The target is an Rrf2 family transcriptional regulator from bacteria, and the binder is a nanobody.

Target sequence: MHITLEADYAVRIVNCLSQNRMRMDAKTIAANTGVTLRFSLKILRKLVAEGVVRSYKGTQGGYELARPASEISLGEVVEIVEGPITISRCVGSEDFQCTRVQDGECRFNKTYSEVAQMVREKLYNVHFGE
Starting binder sequence: DVQLVESGGGLVQPGGSLRLSCAASGDTDGIANMGWYRQAPGKQRELVATIGEKGFTYYADSVKGRFTISRDNAKNTVYLQMNSLRPEDTAVYYCNALTFDDDDELYDYWGQGTLVTVSS

Backbone model:
Amino acid sequence: MHITLEADYAVRIVNCLSQNRMRMDAKTIAANTGVTLRFSLKILRKLVAEGVVRSYKGTQGGYELARPASEISLGEVVEIVEGPITISRCVGSEDFQCTRVQDGECRFNKTYSEVAQMVREKLYNVHFGE
Amino acid sequence: DVQLVESGGGLVQPGGSLRLSCAASGDTDGIANMGWYRQAPGKQRELVATIGEKGFTYYADSVKGRFTISRDNAKNTVYLQMNSLRPEDTAVYYCNALTFDDDDELYDYWGQGTLVTVSS
């Protein structure tokens, strides 16, 4: 499990939109967050595709949150850009060995899954606009 | 160009269930987000539920726990399972799709709507 630079930037972008309450263009978002314009557009596309951000065209266009900030969780923003939060690479991974496997997964994989779920639960209980 | 066709509306008693379907056809490769909106007479169209290309869902507070959105990407179809229906759910339900073209330009598409009436 890890939180990448892209996830950190996505959190900054959503937080920026939650605090401004106004539709903002990508250049303004980039300036306020310290994320490059290109990287901001990449992240905004992912957020639009998953319904966190709404995009508008035209001279008064830009981006805004698609729903109230208090209903957008930190966990969903992270997983939108990074995919599922996991700890284990047990299935075919070169990083560690299962101590015993008869018909499936390593015996440690259950513990790793439980820890990943605890992390997800914490992140999904934190919302923007708090 | 994307065409959206809703089905599954009708008359149902309070507490009943309906399942709406919305089939997308045409240039469907760019569909990123799909959802359901509703408009009661004399009211503004309001968001009901959305589902993204990675499967993240959102529900309006008024329908949480009663409605479930799902998506079959192989059929380019989105579903809205509506349980425990109430008279205030009476509205025309519209399917929406957000698409990105090859230049990442965003386009909205809307269906014609399907009427849901919840009445004893």
């Amino acid at each position: 499990m890890h939180i990448t630079l892209e996830a950190d930037y996505a959190v900054r972008i959503v937080n920026c939109l939650s605090q401004n309450r106004m539709r903002m263009d990508a250049k303004t978002i980039a300036a306020n967050t310290g994320v490059t314009l290109r990287f901001s557009l990449k992240i905004l596309r992912k957020l639009v595709a998953e319904g966190v951000v709404r995009s508008y065209k035209g001279t008064q266009g830009g981006y805004e949150l698609a729903r109230p900030a208090s209903e957008i969780s930190l966990g969903e923003v992270v997983e939108i850009v990074e995919g599922p939060i996991t700890i284990s690479r047990c299935v075919g991974s070169e990083d560690f060995q299962c101590t015993r496997v008869q018909d499936g997964e390593c015996r440690f994989n259950k513990t790793y899954s439980e820890v990943a779920q605890m992390v997800r639960e914490k992140l999904y209980n934190v919302h923007f606009g708090e | 160009d994307v065409q959206l066709v809703e089905s599954g509306g009708g008359l149902v008693q309070p507490g009943g269930s309906l399942r709406l379907s919305c089939a997308a056809s045409g240039d469907t490769d760019g569909i990123a987000n799909m959802g359901w909106y509703r408009q009661a007479p004399g009211k503004q169209r309001e968001l009901v539920a959305t589902i993204g290309e990675k499967g993240f869902t959102y529900y309006a507070d008024s329908v949480k726990g009663r409605f479930t959105i799902s998506r079959d990407n192989a059929k380019n179809t989105v579903y809205l399972q509506m349980n425990s229906l109430r008279p205030e759910d009476t509205a025309v339900y519209y399917c929406n799709a957000l698409t990105f073209d090859d230049d990442d330009e965003l386009y909205d598409y809307w269906g014609q709507g399907t009427l849901v009436t919840v009445s004893s």

Structures and outcomes alike are computed here: a structure prediction model, not a laboratory assay, stands behind every "better" and "worse", and whether any of these designs really binds is unknown.

The first step makes three swaps in the starting binder, with residues counted sequentially along each chain: G to A at position 52, G to K at position 55 and L to W at position 98. G52 and G55 sit in the second binding loop, CDR2, where G52 lightly touches the target's A49 and E50, and G55 only E50. L98, in the third loop, CDR3, grazes the target's R54. The triple variant is predicted to bind far worse, so the starting binder remains the working design. The model finds no reliable placement for any of the three new side chains. All three add bulk where contact was slight, which may be the trouble, but the step can't say which swap matters most.

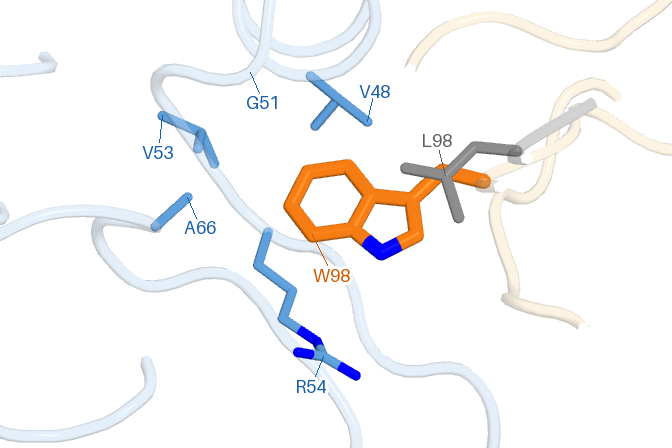
L to W at position 98, with the old side chain in gray, the new one in orange and the target's V48, G51, V53, R54 and A66 in blue. These views use one predicted model apiece and draw its polar contacts as dashes; the text goes by what most predictions agree on, which may be fewer bonds.

The next step is a single swap in the first loop, CDR1: N to V at position 33. The side chain of N33 hydrogen-bonds to the backbone of the target's A49, on a helix. The variant is predicted to bind about as well as the working design, which stays unchanged. V33 gives up that hydrogen bond and rests against A49 and E50 instead. Nearby, the binder's E53 gains a backbone-to-backbone hydrogen bond with A49, while L106 loses its backbone hydrogen bond to the target's K57. Polar and nonpolar contact seem to trade roughly evenly here.

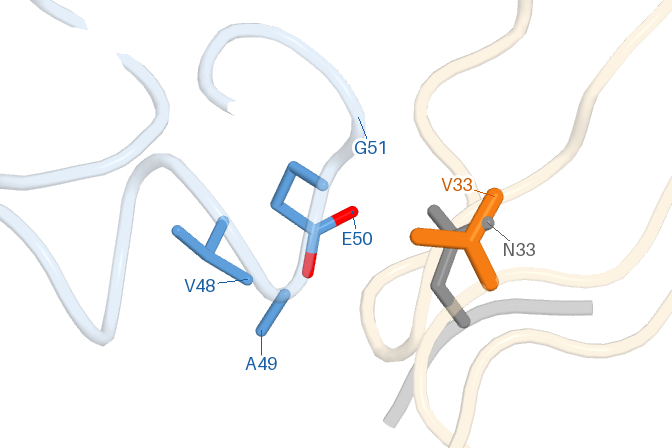
N to V at position 33, beside the target's V48, A49, E50 and G51.

Now G to R at position 52, alone. As before, G52 makes only light contact with the target's A49 and E50. With arginine there, the binder is predicted to bind far worse, and the swap is dropped. The new side chain has no dependable position in the model. Arginine's positive charge might have been expected to suit the acidic E50, so its size is the likelier problem.

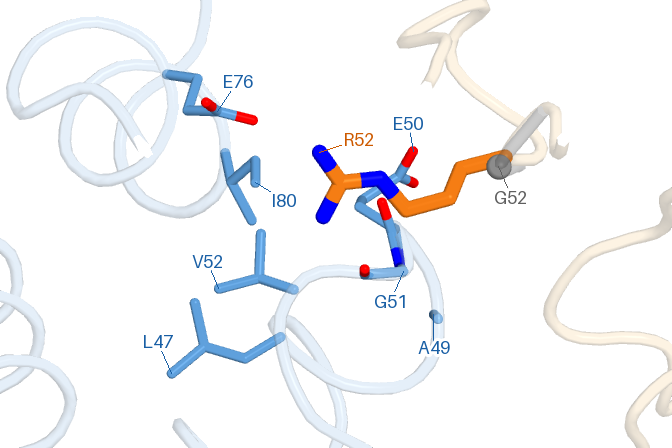
G to R at position 52, laid onto the earlier design's pose, near the target's L47, A49, E50, G51, V52, E76 and I80.

The following step is F to L at position 100, in CDR3. F100 lies against the target's R45, V48 and A49, three residues of one helix. The leucine variant is predicted to bind worse, though not drastically so, and the working design keeps its phenylalanine. The model offers no trustworthy contacts for L100. Leucine is still nonpolar, so what is missing is probably the broad, flat surface of the aromatic ring.

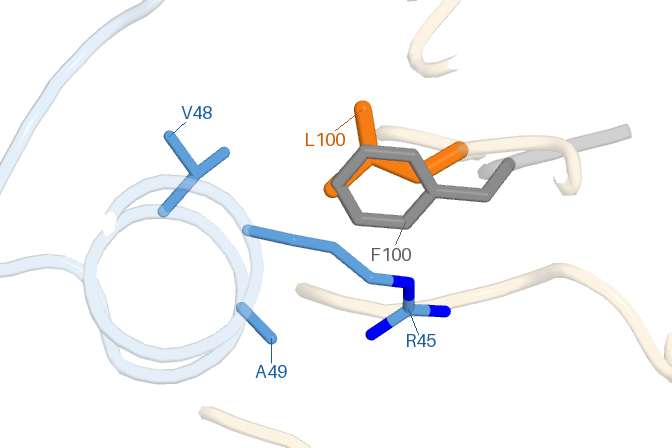
F to L at position 100, facing the target's R45, V48 and A49.

Three swaps come together next: Y to N at position 58, L to Y at position 98 and D to R at position 104. Y58, in CDR2, packs against the target's R67 and E71 and hydrogen-bonds to E71. L98 only brushes R54. D104, in CDR3, forms a salt bridge with R45. The combination is predicted to bind worse, and none of it is kept. The model can't place the new residues with confidence. One likely contributor is charge: arginine at 104 would set positive against positive at R45. The effect of each swap remains unseparated.

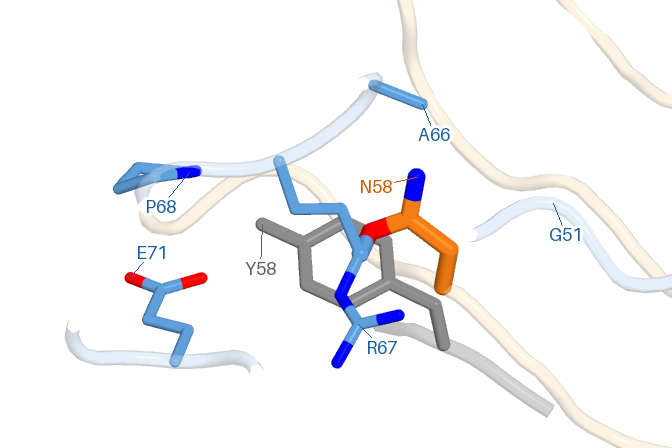
Y to N at position 58, with the target's G51, A66, R67, P68 and E71.

F to L at position 56 comes next, in CDR2. F56 reaches across two target helices, touching E50 on one and E76, E79 and I80 on the other. The variant is predicted to bind far worse, and F56 stays. No reliable contacts can be read for L56. As at position 100, the likely loss is the aromatic ring's wide contact surface, which leucine cannot match.

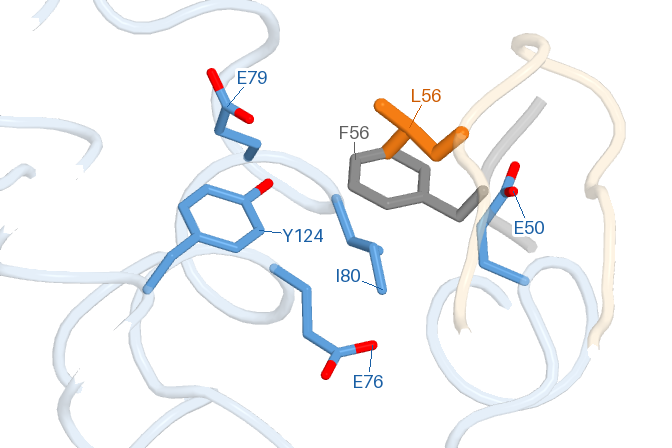
F to L at position 56, among the target's E50, E76, E79, I80 and Y124.

The next step trims a CDR3 side chain: L to A at position 106. L106 packs against the target's V48 and S55, and its backbone hydrogen-bonds to K57. The alanine variant is predicted to bind far better and becomes the working design. A106 keeps the backbone hydrogen bond but loses the packing. Elsewhere, the binder's Y37 gains a hydrogen bond to the target's R54, and L98 now packs on V48. The smaller side chain may give its neighbors room to settle closer, which would explain how less contact at one position can help the whole.

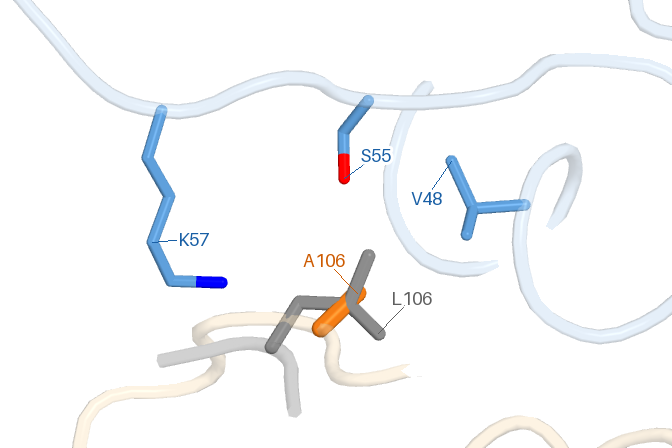
L to A at position 106, by the target's V48, S55 and K57.

From this new working design, the next step is E to D at position 105, also in CDR3. E105 packs against the target's K57. The swap is predicted to leave binding about the same, and E105 is retained. D105 still packs on K57 and adds a modelled salt bridge with it. Both residues carry a negative charge that suits the lysine, which may be why the choice between them matters little.

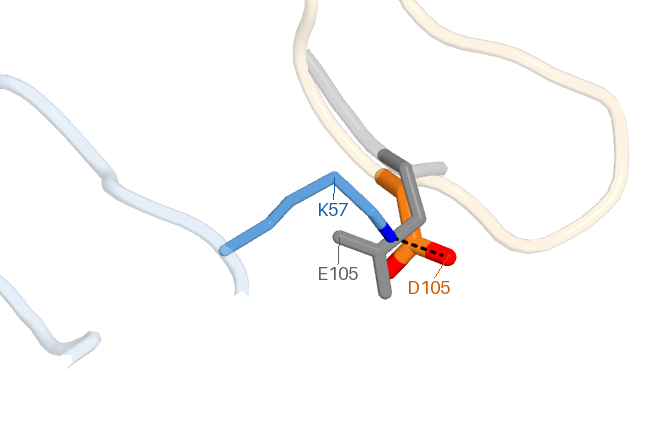
E to D at position 105, opposite the target's K57.

Y to H at position 107 follows. Y107 packs on the same lysine, K57. The histidine variant is predicted to bind on a par with the working design, so tyrosine remains. H107 scarcely meets K57, and the neighboring A106 loses its backbone hydrogen bond to that residue. Since both losses cost so little, these contacts probably contribute only modestly.

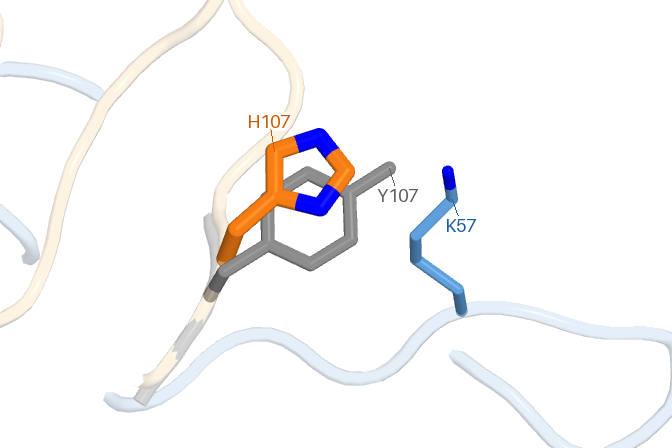
Y to H at position 107, near the target's K57.

Three CDR2 swaps arrive together: K to R at position 54, F to Y at position 56 and Y to R at position 58. K54 packs on the target's E50, to which its backbone also hydrogen-bonds, while its side chain hydrogen-bonds to the backbone of I80. F56 covers E50, E76, E79 and I80. Y58 packs on R67 and E71 and hydrogen-bonds to E71. The triple variant is predicted to bind far worse, and all three swaps are discarded. Their new contacts can't be modelled reliably. R58 would bring a positive charge toward the target's R67, a plausible cost, but the step doesn't isolate it from the other two.

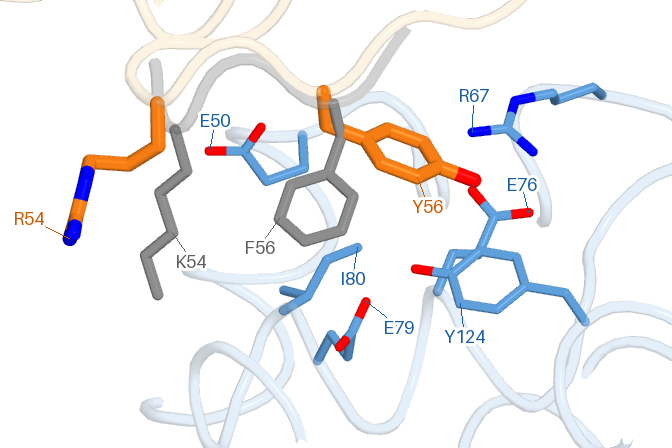
K to R at position 54 and F to Y at position 56, laid onto the earlier design's pose, around the target's E50, R67, E76, E79, I80 and Y124.

Another triple step combines A to F at position 32, E to K at position 105 and Y to K at position 107. A32, in CDR1, packs on the target's A49; E105 and Y107 both pack on K57. The result is predicted to bind far worse, and the working design is unchanged. F32 does gain contact, reaching V48 as well as A49. K105 lies against K57 and Y63, and K107 has no steady partner. The binder's D101 picks up a salt bridge with K57 and A106 a backbone hydrogen bond to S55, but Y37 loses its bond to R54, L98 its packing on V48, and A106 its backbone bond to K57. Two added lysines near a target lysine probably repel it, although F32 could share the blame.

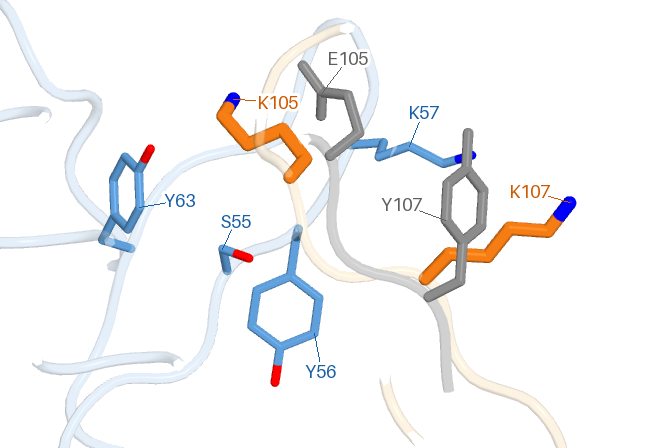
E to K at position 105 and Y to K at position 107, with the target's S55, Y56, K57 and Y63.

Position 33 returns with a different residue: N to L. N33 still hydrogen-bonds through its side chain to the backbone of the target's A49. With leucine, the binder is predicted to bind better, and L33 joins the working design. L33 packs on E50 and G51 in place of the hydrogen bond. A nonpolar side chain seems acceptable here, and leucine's larger nonpolar surface may help. Valine's earlier, level result came while L106 was still present, so the two swaps are not a clean comparison.

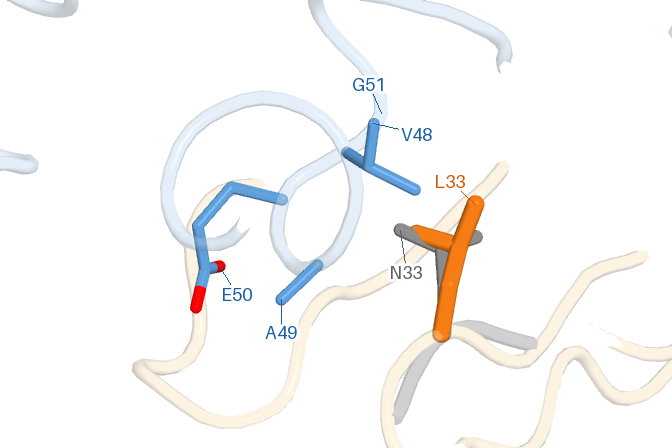
N to L at position 33, close to the target's V48, A49, E50 and G51.

Next is F to S at position 100. F100 still packs on the target's R45, V48 and A49. The serine variant is predicted to bind far worse, and F100 stays in place. S100 has only slight contact with R45 and none noted with V48 or A49. A small, polar side chain probably can't replace the nonpolar surface lost with the ring.

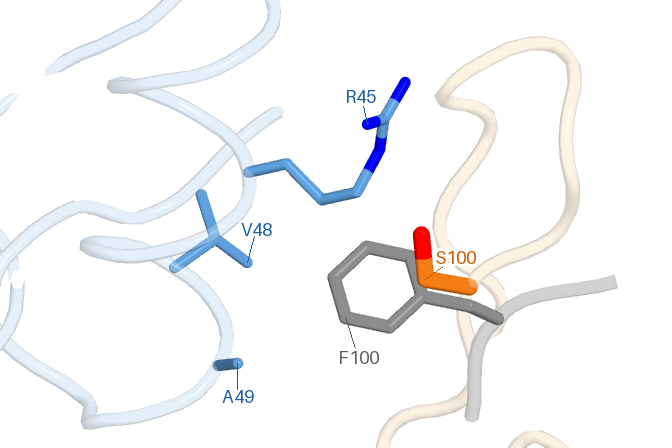
F to S at position 100, before the target's R45, V48 and A49.

The next step joins G to R at position 52, F to G at position 100 and D to W at position 104. G52 lightly touches A49 and E50, F100 packs on R45, V48 and A49, and D104 holds its salt bridge with R45. Together the swaps are predicted to bind far worse, and none is carried forward. The new residues have no settled positions. Removing the F100 side chain and the negative charge of D104 would strip two contacts from R45, a likely part of the harm, while R52 alone fared just as badly earlier.

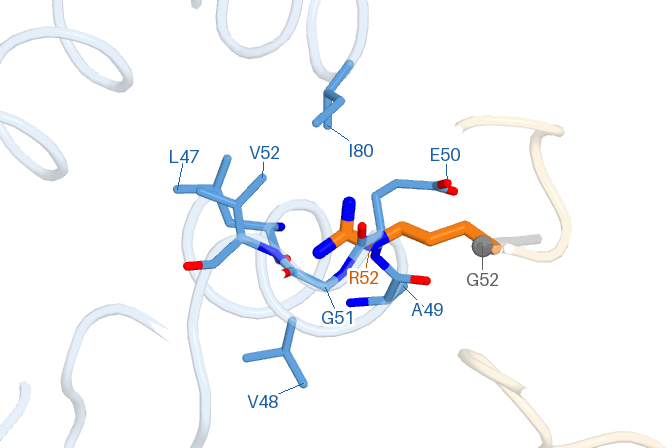
G to R at position 52, laid onto the earlier design's pose, by the target's L47, V48, A49, E50, G51, V52 and I80.

Three more swaps are tried at once: E to K at position 53, Y to H at position 58 and F to D at position 100. In the current working design, E53 of CDR2 makes a salt bridge with the target's R45, packs on A49 and hydrogen-bonds through its backbone to E50, despite sitting near that residue's like charge. Y58 packs on R67 and E71 and hydrogen-bonds to E71; F100 covers R45, V48 and A49. The variant is predicted to bind far worse, and the working design stands. None of the replacements can be placed confidently. K53 would turn an attraction to R45 into a repulsion, and D100 would lose the aromatic surface, but their shares can't be told apart.

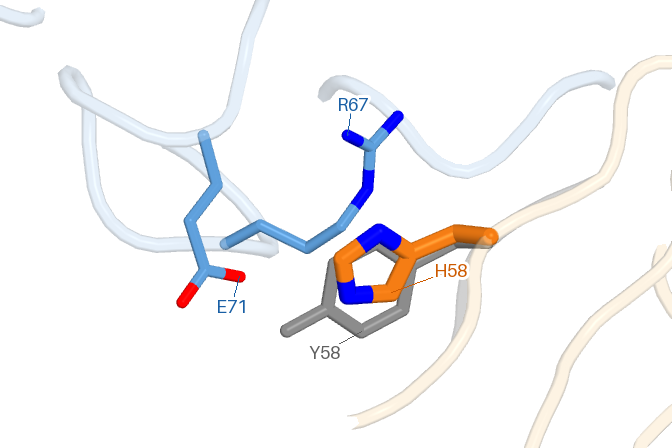
Y to H at position 58, beside the target's R67 and E71.

This step combines D to A at position 29, L to V at position 33 and L to V at position 98. D29, in CDR1, has no steady contact with the target. L33 packs on E50 and G51, and L98 on V48. The trio is predicted to bind better and becomes the working design. A29 still touches nothing steadily, V33 now packs on A49, and V98 only lightly meets V48. The binder's E53 gains a backbone-to-backbone hydrogen bond with A49, and E105 a salt bridge with K57. These gains may contribute, but the contacts don't show which swap brings them about.

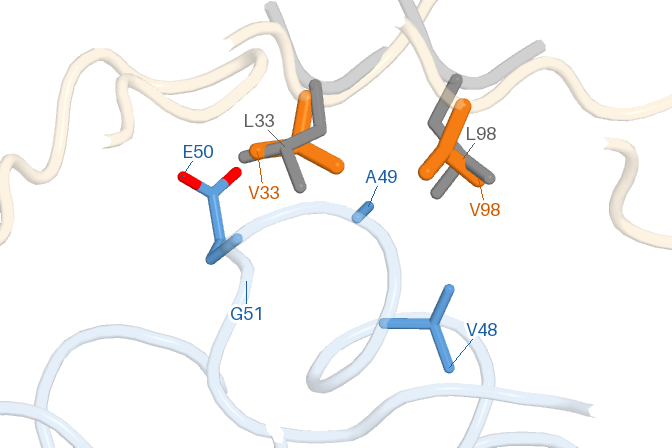
L to V at positions 33 and 98, near the target's V48, A49, E50 and G51.

That last working design is the overall best. It differs from the start by D to A at 29, N to V at 33, L to V at 98 and L to A at 106, and is predicted to bind far better, with a confidently modelled interface.

Final binder sequence: DVQLVESGGGLVQPGGSLRLSCAASGDTAGIAVMGWYRQAPGKQRELVATIGEKGFTYYADSVKGRFTISRDNAKNTVYLQMNSLRPEDTAVYYCNAVTFDDDDEAYDYWGQGTLVTVSS

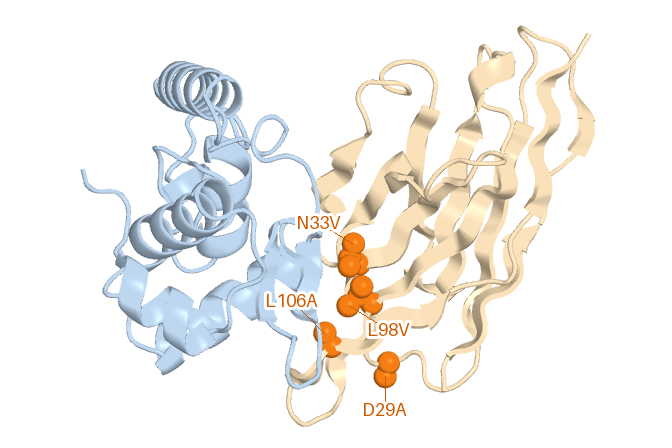
The whole final complex, with the target in pale blue, the binder in pale orange and the side chains that differ from the start as orange spheres.

What the predictions favor, then, is a binder that sets two aromatic rings against this target's helices. F100 covers R45, V48 and A49, and F56 covers E50, E76, E79 and I80. Leucine falls short at both positions, and serine fails badly at 100. Tyrosine at 56 was tried only alongside other swaps, so it remains an open question.

Charge should complement the target. Its R45 is met by the binder's acidic D104 and E53, R54 by D108, and K57 by E105, where aspartate does equally well. Every step that reversed a charge at 53, 104 or 105 was predicted to bind worse or far worse, though always in company with other swaps. Y58, against R67 and E71, is also best kept on present evidence: asparagine, arginine and histidine all appeared in losing combinations, never alone.

Other positions call for restraint. Position 52 favors glycine: arginine alone is predicted to be very damaging. Position 106 favors a small side chain, even at the cost of direct contact. Position 33 accepts nonpolar residues, with leucine predicted to be better than asparagine and valine part of the best design. Position 107 tolerates histidine, while lysine there is doubtful. The broader lesson is to judge a swap by the whole modelled interface: a side chain that touches more of the target is not always predicted to bind better.